# Fitting a nanobody to an acidic protein surface

How do you grip a surface where carboxylates sit beside exposed hydrophobic side chains? Covering a greasy patch releases water, which is favorable, but burying a neighboring acid or backbone group is costly unless it finds a partner. That is the problem posed by our target, a phosphopantetheine-binding protein from Saccharophagus degradans, or possibly one domain of it.

Here is the target: MSDQKQELTSWVVSQVSQLLMISEEDISTQANFFELGLDSQDHMAIIADLNEKLGTQFKTKVVDEHGTIEKLVAYVVENANEAQAV

And here is our starting nanobody: QVQLVESGGGLVRTGGSLRLSCAASGSSSDILLTKWYRQAPGLQREWIATIRHDGRALYASSVEGRFTGSRENEETVYLYLNNLEPEDTAVYYCEVYLRRSGRSYWGQGTQVTVSS

A model of the two together, with the target as the first chain:
Amino acid sequence: MSDQKQELTSWVVSQVSQLLMISEEDISTQANFFELGLDSQDHMAIIADLNEKLGTQFKTKVVDEHGTIEKLVAYVVENANEAQAV
Amino acid sequence: QVQLVESGGGLVRTGGSLRLSCAASGSSSDILLTKWYRQAPGLQREWIATIRHDGRALYASSVEGRFTGSRENEETVYLYLNNLEPEDTAVYYCEVYLRRSGRSYWGQGTQVTVSS
Repeated sequence: MSDQKQELTSWVVSQVSQLLMISEEDISTQANFFELGLDSQDHMAIIADLNEKLGTQFKTKVVDEHGTIEKLVAYVVENANEAQAV
Repeated sequence: QVQLVESGGGLVRTGGSLRLSCAASGSSSDILLTKWYRQAPGLQREWIATIRHDGRALYASSVEGRFTGSRENEETVYLYLNNLEPEDTAVYYCEVYLRRSGRSYWGQGTQVTVSS
């Protein structure tokens, strides 16, 4: 569980770093996505890339409801194992 | 070597407006992100706005529609505070992230006081 969360967290931080052009070390996993500087199109891109990576079909609203990296990863890990299995 | 200065605070009546500025000066200023926070006495610091280098601005729901952020140039960002209410009374801080240094810098804050 913690290894899966750690891997996904690092991956999301990398996506945010590329979108914002800031160092991964400066990205708080506890800050709201809008506070980090990610707009709605960035939210859509993160979900699209996450679905491709995991083979899931999460909707964009998941980012709205789980609006930090930490919350998003926790939700995805819990629900990818339970709800998104083929 | 980089010096960050907030300014533009003051005393204003309910319904009034102020313009805050966040200016970074130094030999290698290159603002990538500017974030605005505020802190009222006895409360936790609250994020209110993020202005990206390309001028896009993102707002907390508490200020959306009333506050507008804009980039003036590579060193200066403004935050326009409109339709101010007593609940907006706080010290306003900016944090800037400089691209070349990879560091964040904070100002000392500017007081905004809204009287009824």

No affinity measurements support what follows: the structures and the outcomes are all predictions. Residues are numbered sequentially along each chain, without an antibody numbering scheme.

Let's walk across the starting interface. In the binder's CDR1, Leu32 and Leu33 rest on target Met21 and Ile22. In CDR2, Thr50 and Arg52 hydrogen-bond to the target backbone, Arg52 and Arg56 pair with target Asp42 and Asp39, and Leu58 lies against target Phe34, Gly37 and Asp39. Framework residues Tyr37 and Trp47 meet target Glu35, while Tyr97 of CDR3 reaches target Ile22, Ser23 and Asp26.

A script picks the edits. Each trial starts from the best design so far, which we call the reference, and is compared with it.

## Trial 1: Thr50 to Ser and Tyr97 to Asn

We begin with Thr50 to Ser and Tyr97 to Asn, and computed binding goes down sharply. In the reference, Thr50 hydrogen-bonds to the backbone of target Glu35, while Tyr97 covers target Ile22 and bonds to Ser23 and Asp26. The variant cannot be placed reliably. Both new side chains can still hydrogen-bond, so lost packing is a plausible cause, though we cannot say at which position.

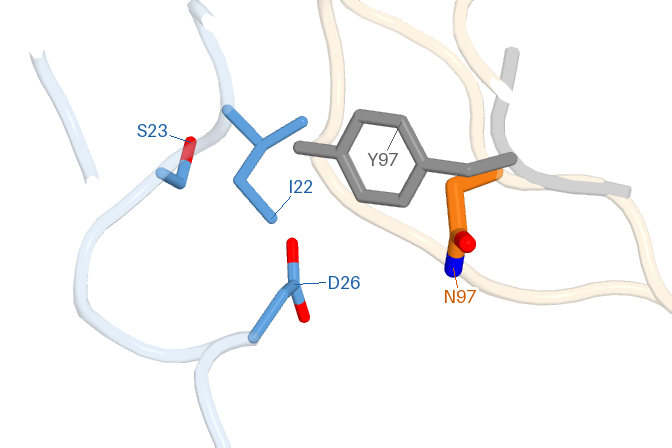
Tyr97 to Asn, overlaid on the earlier pose, with the old side chain gray, the new one orange, and target Ile22, Ser23 and Asp26 blue. Here and below, any dashes link polar atoms that lie close in one sampled model; the text goes by what most predictions agree on, which may be fewer bonds.

## Trial 2: Asp30 to Gly and Gly102 to Arg

Asp30 to Gly with Gly102 to Arg is expected to enhance affinity. Position 30, in CDR1, has no lasting target contact either way. In CDR3, Gly102 only grazes target Asp26, whereas Arg102 forms a salt bridge with Glu25. Binder Arg52 gains a hydrogen bond to the backbone of target Leu19, and Arg56 a salt bridge with target Asp42, although Tyr97 loses its hydrogen bonds. Both edits make the binder more positive, which may suit this acidic site, and both enter the reference.

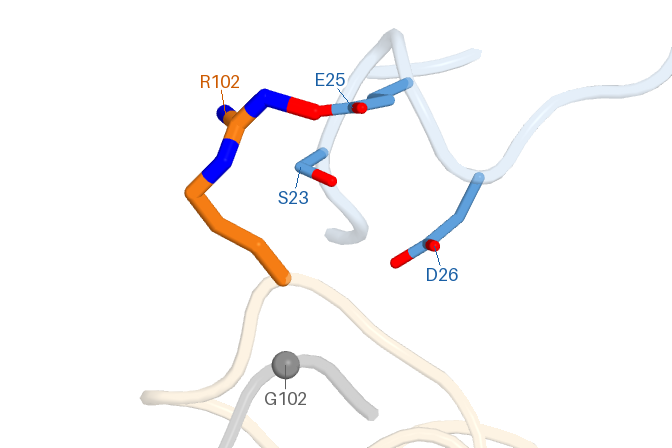
Gly102 to Arg beside target Ser23, Glu25 and Asp26.

## Trial 3: Leu58 to Tyr and Arg102 to His

With Leu58 to Tyr and Arg102 to His, the modelled interaction gets weaker. Tyr58 adds a hydrogen bond to target Asp39 but loses leucine's contact with Leu38. His102, shorter and mostly neutral, gives up the bridge to target Glu25. Binder Leu33 also leaves target Ile22, and Arg56 leaves target Asp42. The new bond apparently cannot repay these losses, so the reference stands.

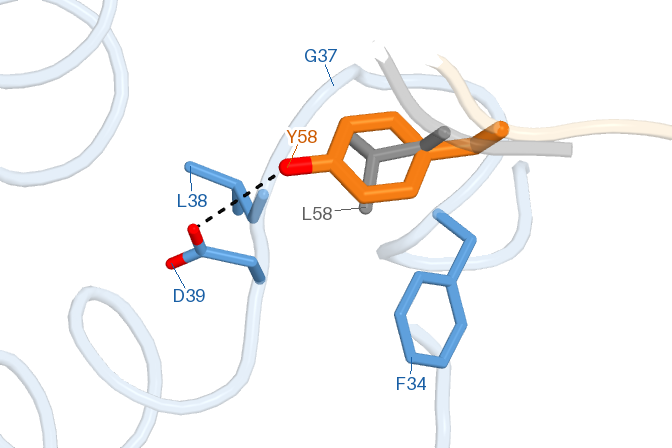
Leu58 to Tyr with target Phe34, Gly37, Leu38 and Asp39.

## Trial 4: Lys35 to Glu and Ser101 to Asn

Combining Lys35 to Glu with Ser101 to Asn is predicted to destabilize the complex greatly. The binder's Lys35, in CDR1, brushes the target's Glu35 and Leu36, while Ser101 of CDR3 has no steady partner. No dependable pose emerges afterward. Repulsion between neighboring acids is the natural suspect, but the charge reversal is not tested alone.

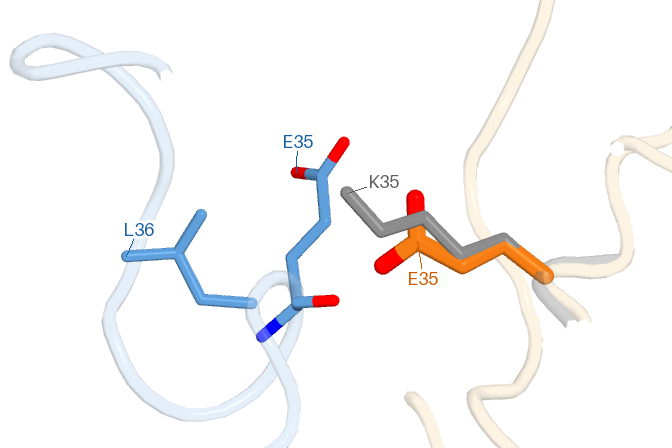
Binder Lys35 to Glu, superimposed on the earlier pose near target Glu35 and Leu36.

## Trial 5: Lys35 to Thr and Thr50 to Lys

Next come Lys35 to Thr and Thr50 to Lys, and computed binding goes far down. Thr50 sits close to the target's main chain, bonding to Glu35 and resting on Gly37. Lysine may be too long for that space, and removing the charge of binder Lys35 may also cost something. The variant's placement is too uncertain to decide.

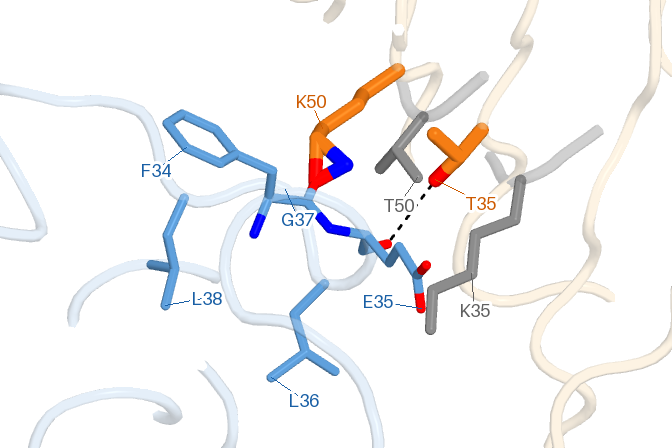
Thr50 to Lys and Lys35 to Thr along target Phe34 through Leu38.

## Trial 6: Leu33 to Phe

Leu33 to Phe, on its own, is expected to reduce affinity greatly. Leucine lies against target Ile22, and with phenylalanine there is no convincing bound arrangement. Both residues are hydrophobic, so the likely issue is shape: a broad, rigid ring need not fit where a branched chain does.

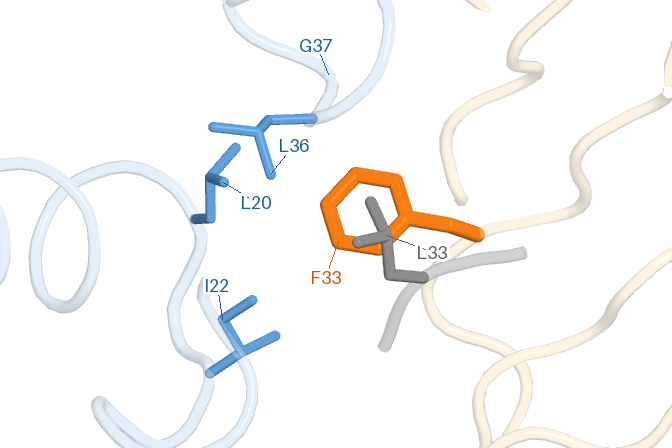
Leu33 to Phe among target Leu20, Ile22, Leu36 and Gly37.

## Trial 7: His53 to Arg and Arg103 to Tyr

After His53 to Arg and Arg103 to Tyr, the modelled interaction gets much weaker. His53, in CDR2, leans on target Met21, and Arg103, in CDR3, skims target Asp26. We have no trustworthy contacts for the variant. The pair puts a charge beside a hydrophobic residue and removes one from beside an acid, and either could hurt.

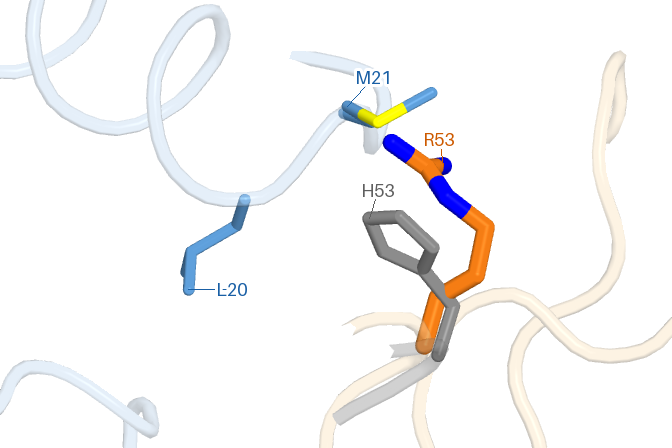
His53 to Arg, laid onto the earlier pose by target Leu20 and Met21.

## Trial 8: Arg56 to Tyr and Ser104 to Phe

Arg56 to Tyr together with Ser104 to Phe sends computed binding steeply down. Arg56 bridges target Asp39 and Asp42, whereas Ser104 of CDR3 hardly reaches target Asp26. The variant has no well-defined pose. A neutral tyrosine cannot replace those salt bridges, which seems the likelier explanation, though Phe104 may contribute.

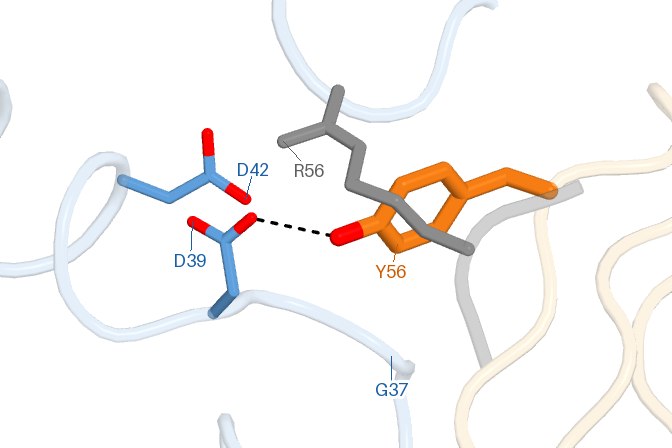
Arg56 to Tyr near target Gly37, Asp39 and Asp42.

## Trial 9: Lys35 to Arg and Thr50 to Lys

The pairing of Lys35 to Arg and Thr50 to Lys is predicted to destabilize the complex severely. The new contacts are unresolved, but compare trial 5: this time binder position 35 stays positive, and the result is similar. That points toward the shared Lys50 crowding target Glu35 and Gly37, without proving it.

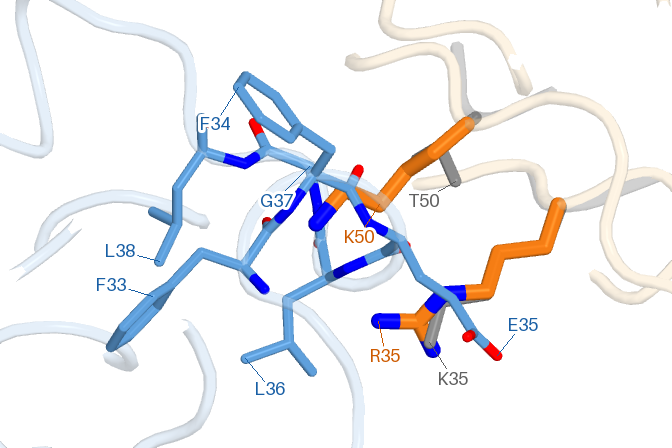
Lys35 to Arg and Thr50 to Lys, placed on the earlier pose with target Phe33 through Leu38.

## Trial 10: Arg52 to Gly and Arg103 to Leu

Now take Arg52 to Gly and Arg103 to Leu: the modelled interaction gets far weaker. Arg52 bonds to the backbone of target Leu19 and Gly37, lies against Leu20 and pairs with Asp42. Glycine has no side chain for any of this, and Leu103 removes another positive charge near target Asp26. Either loss could explain why no credible pose remains.

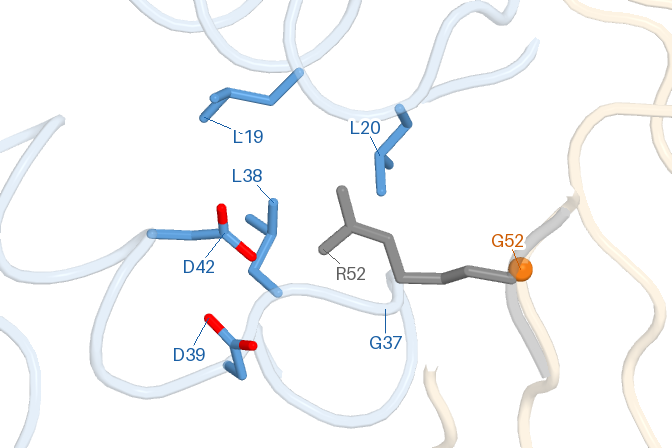
Arg52 to Gly, overlaid on the earlier pose amid target Leu19, Leu20, Gly37 and Asp42.

## Trial 11: Leu33 to Val and Arg102 to Lys

Leu33 to Val and Arg102 to Lys are together expected to reduce affinity substantially. The binder shifts, with Val33 meeting target Leu36 and Gly37 instead of Ile22, and Lys102 touching target Asp26 and Ser28 instead of bridging to Glu25. Some contacts form elsewhere, but binder Tyr37, Trp47 and Thr50 lose their hold on target Glu35. Even conservative edits can move a modelled interface.

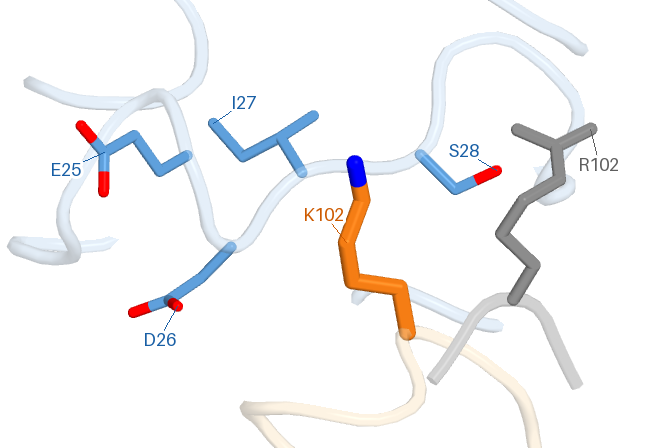
Arg102 to Lys by target Glu25 through Ser28, with the old binder laid onto the new pose.

## Trial 12: Leu58 to Thr and Tyr97 to Phe

With Leu58 to Thr and Tyr97 to Phe, computed binding goes up. Thr58 lets go of target Leu38 but still touches Phe34, Gly37 and Asp39, and adds a hydrogen bond to the Phe34 backbone. Phe97 keeps the packing against target Ile22 and Asp26. Tyr97 has lacked its target hydrogen bonds since trial 2, so its hydroxyl is probably dispensable. Either edit could supply the gain, which comes despite binder Tyr37 losing its bond to target Glu35. We carry both forward.

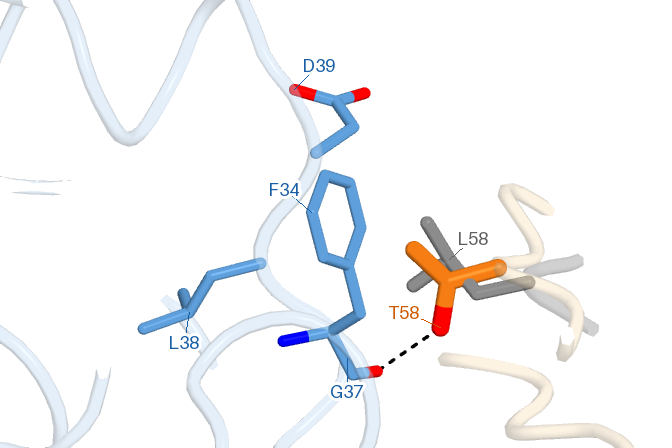
Leu58 to Thr beside target Phe34, Gly37, Leu38 and Asp39.

## Trial 13: Leu32 to Phe

The single edit Leu32 to Phe makes the modelled interaction much weaker. Both side chains lie against target Met21 and Ile22, so the contacts do not explain the drop. The ring may simply be too bulky to sit comfortably here.

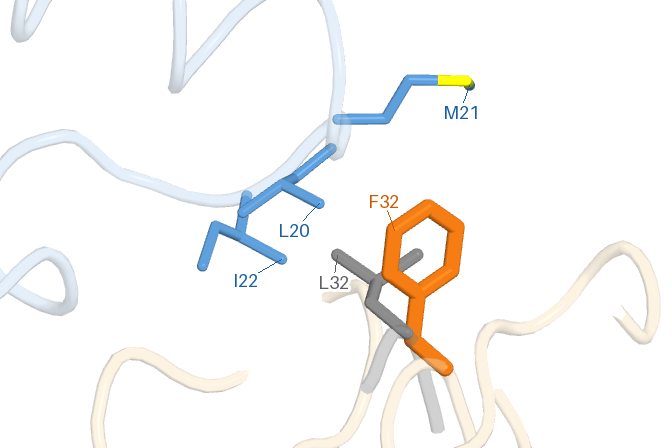
Leu32 to Phe next to target Leu20, Met21 and Ile22.

## Trial 14: Thr50 to Leu and Arg52 to Thr

Thr50 to Leu plus Arg52 to Thr is predicted to destabilize the complex markedly. The binder adopts a different pose, where Leu50 has no consistent partner and Thr52 touches target Ile22. The backbone hydrogen bonds from both positions are gone, as is Arg52's bridge to target Asp42. This suggests that the original pair helps orient the nanobody.

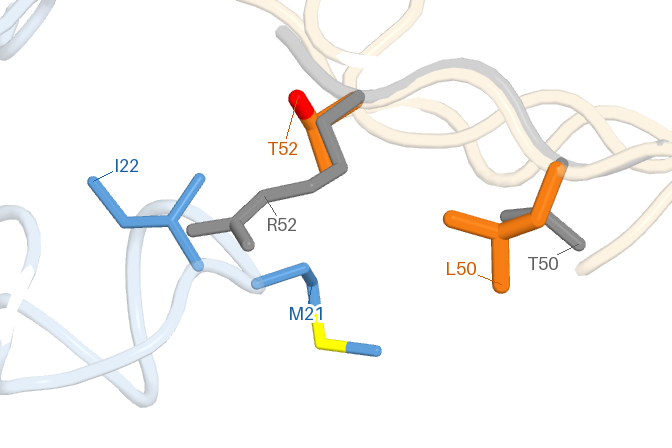
Arg52 to Thr and Thr50 to Leu with target Met21 and Ile22, the old binder superimposed on the new pose.

## Trial 15: Arg56 to Asn

When the only edit is Arg56 to Asn, computed binding goes down heavily. Arginine pairs with target Asp39 and Asp42, and the asparagine variant cannot be positioned with any certainty. Here we can assign the effect to one position, which probably needs charge, reach or both.

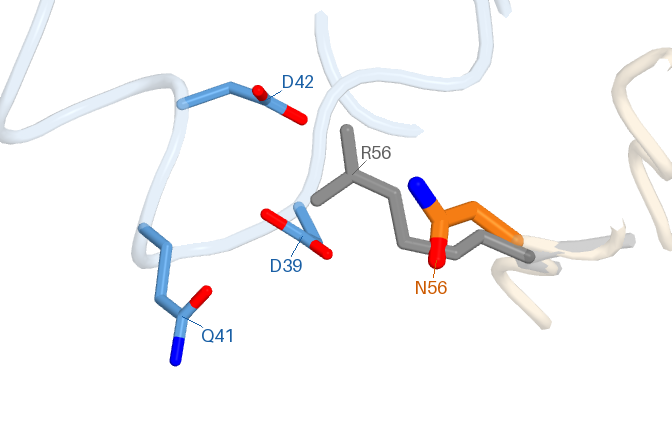
Arg56 to Asn, set on the earlier pose near target Asp39, Gln41 and Asp42.

## Trial 16: Arg56 to Lys and Thr58 to Tyr

Arg56 to Lys alongside Thr58 to Tyr is expected to reduce affinity by a wide margin. Lys56 keeps the bridge to target Asp39 but not Asp42, and Tyr58 lacks threonine's bond to the backbone of target Phe34. New polar contacts appear elsewhere, yet binder Leu32 and Leu33 come away from target Ile22. Arginine's broad guanidinium may span the acids better than lysine's amine, although Tyr58, also present in trial 3, could share the blame.

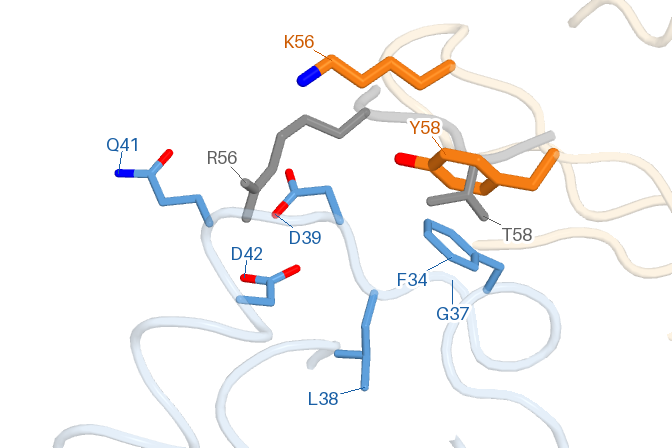
Thr58 to Tyr and Arg56 to Lys facing target Phe34, Gly37, Asp39 and Asp42.

## Trial 17: Leu32 to Ala

Leu32 to Ala is predicted to stabilize the complex. Alanine keeps contact with target Met21 and gives up Ile22. Binder Arg99 now settles against Met21 too, and Arg56 gains a hydrogen bond to target Gln41, while Arg52 loses its bond to target Leu19. Alanine thus outranks leucine, which outranks phenylalanine, suggesting that less bulk lets neighboring residues seat better. Ala32 joins the reference.

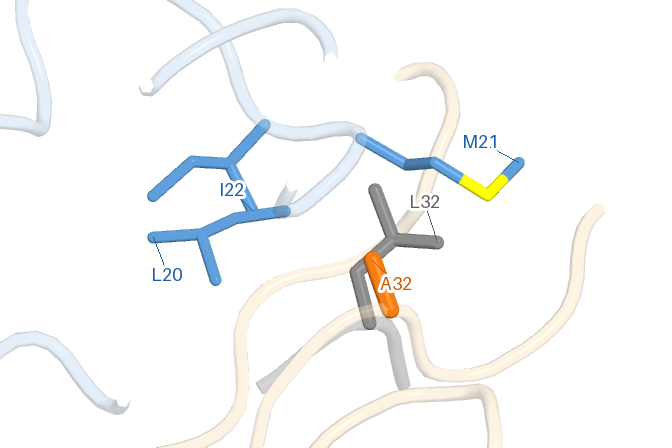
Leu32 to Ala next to target Leu20, Met21 and Ile22.

## Trial 18: Arg52 to Met and Arg102 to Asn

Following Arg52 to Met and Arg102 to Asn, the modelled interaction gets far weaker. In this reference, Arg102 only grazes target Ser23, Glu25 and Asp26, while Arg52 still holds target Asp42 and the Gly37 backbone. The variant yields no reliable pose. Methionine offers length without arginine's polar head, a likely cause, though both edits remove positive charge.

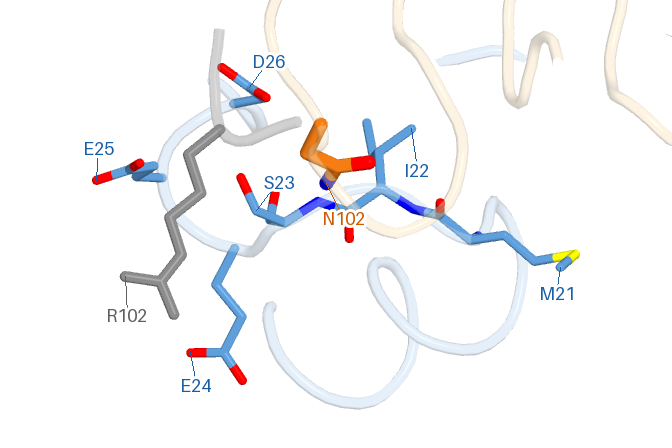
Arg102 to Asn, overlaid on the earlier pose along target Met21 through Asp26.

## Trial 19: Thr50 to Pro and Phe97 to Leu

With Thr50 to Pro and Phe97 to Leu, computed binding goes down a long way. Pro50 still touches target Gly37 but cannot donate a hydrogen bond to the Glu35 backbone. Leu97 retains target Ile22 and Asp26 as partners. Binder Arg52 and Arg102 gain contacts, while Arg56 loses target Gln41 and Arg99 loses target Met21. The missing bond, strain from proline or the absent ring could each matter, and neither edit is kept.

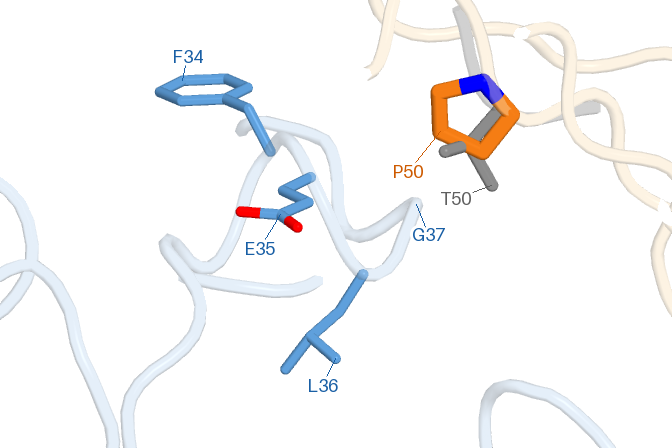
Thr50 to Pro beside target Phe34, Glu35, Leu36 and Gly37.

## What this target wants from a binder

The best design is the one from trial 17, and its computed binding is far above that of the start. It carries Asp30 to Gly, Leu32 to Ala, Leu58 to Thr, Tyr97 to Phe and Gly102 to Arg.

Here is its sequence: QVQLVESGGGLVRTGGSLRLSCAASGSSSGIALTKWYRQAPGLQREWIATIRHDGRATYASSVEGRFTGSRENEETVYLYLNNLEPEDTAVYYCEVFLRRSRRSYWGQGTQVTVSS

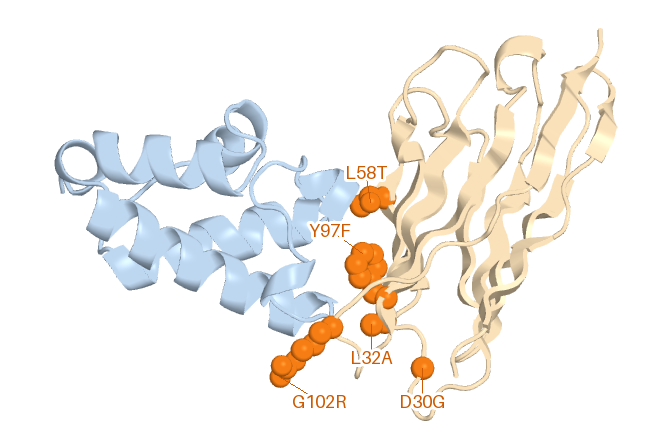
The whole final complex, with the target pale blue, the binder pale orange and the side chains that differ from the start as orange spheres.

The predictions favor a polar core built on CDR2. That means arginine at binder position 52 for target Asp42 and the Gly37 backbone, and arginine at 56 for target Asp39, Gln41 and Asp42. Beside them, they favor compact threonines at 50 and 58, which bond to the backbone of target Glu35 and Phe34. Framework Trp47, never edited, lies against those same target residues.

At the hydrophobic patch, they favor carefully sized side chains: a small Ala32, joined by His53 and Arg99 around target Met21, and Leu33 and Phe97 against target Ile22. Extra positive charge at the rim seems welcome, though the salt bridge from Arg102 does not persist.

They disfavor phenylalanine at binder positions 32 and 33 and a short, neutral asparagine at 56, each tested alone. Paired edits also argue, less directly, against an acid at 35, a long side chain or proline at 50, losing the arginine at 52, and tyrosine at 58. In short, the predictions favor arginines for the acids, small hydroxyl-bearing residues for the exposed backbone, and no more hydrophobic bulk than the surface has room for.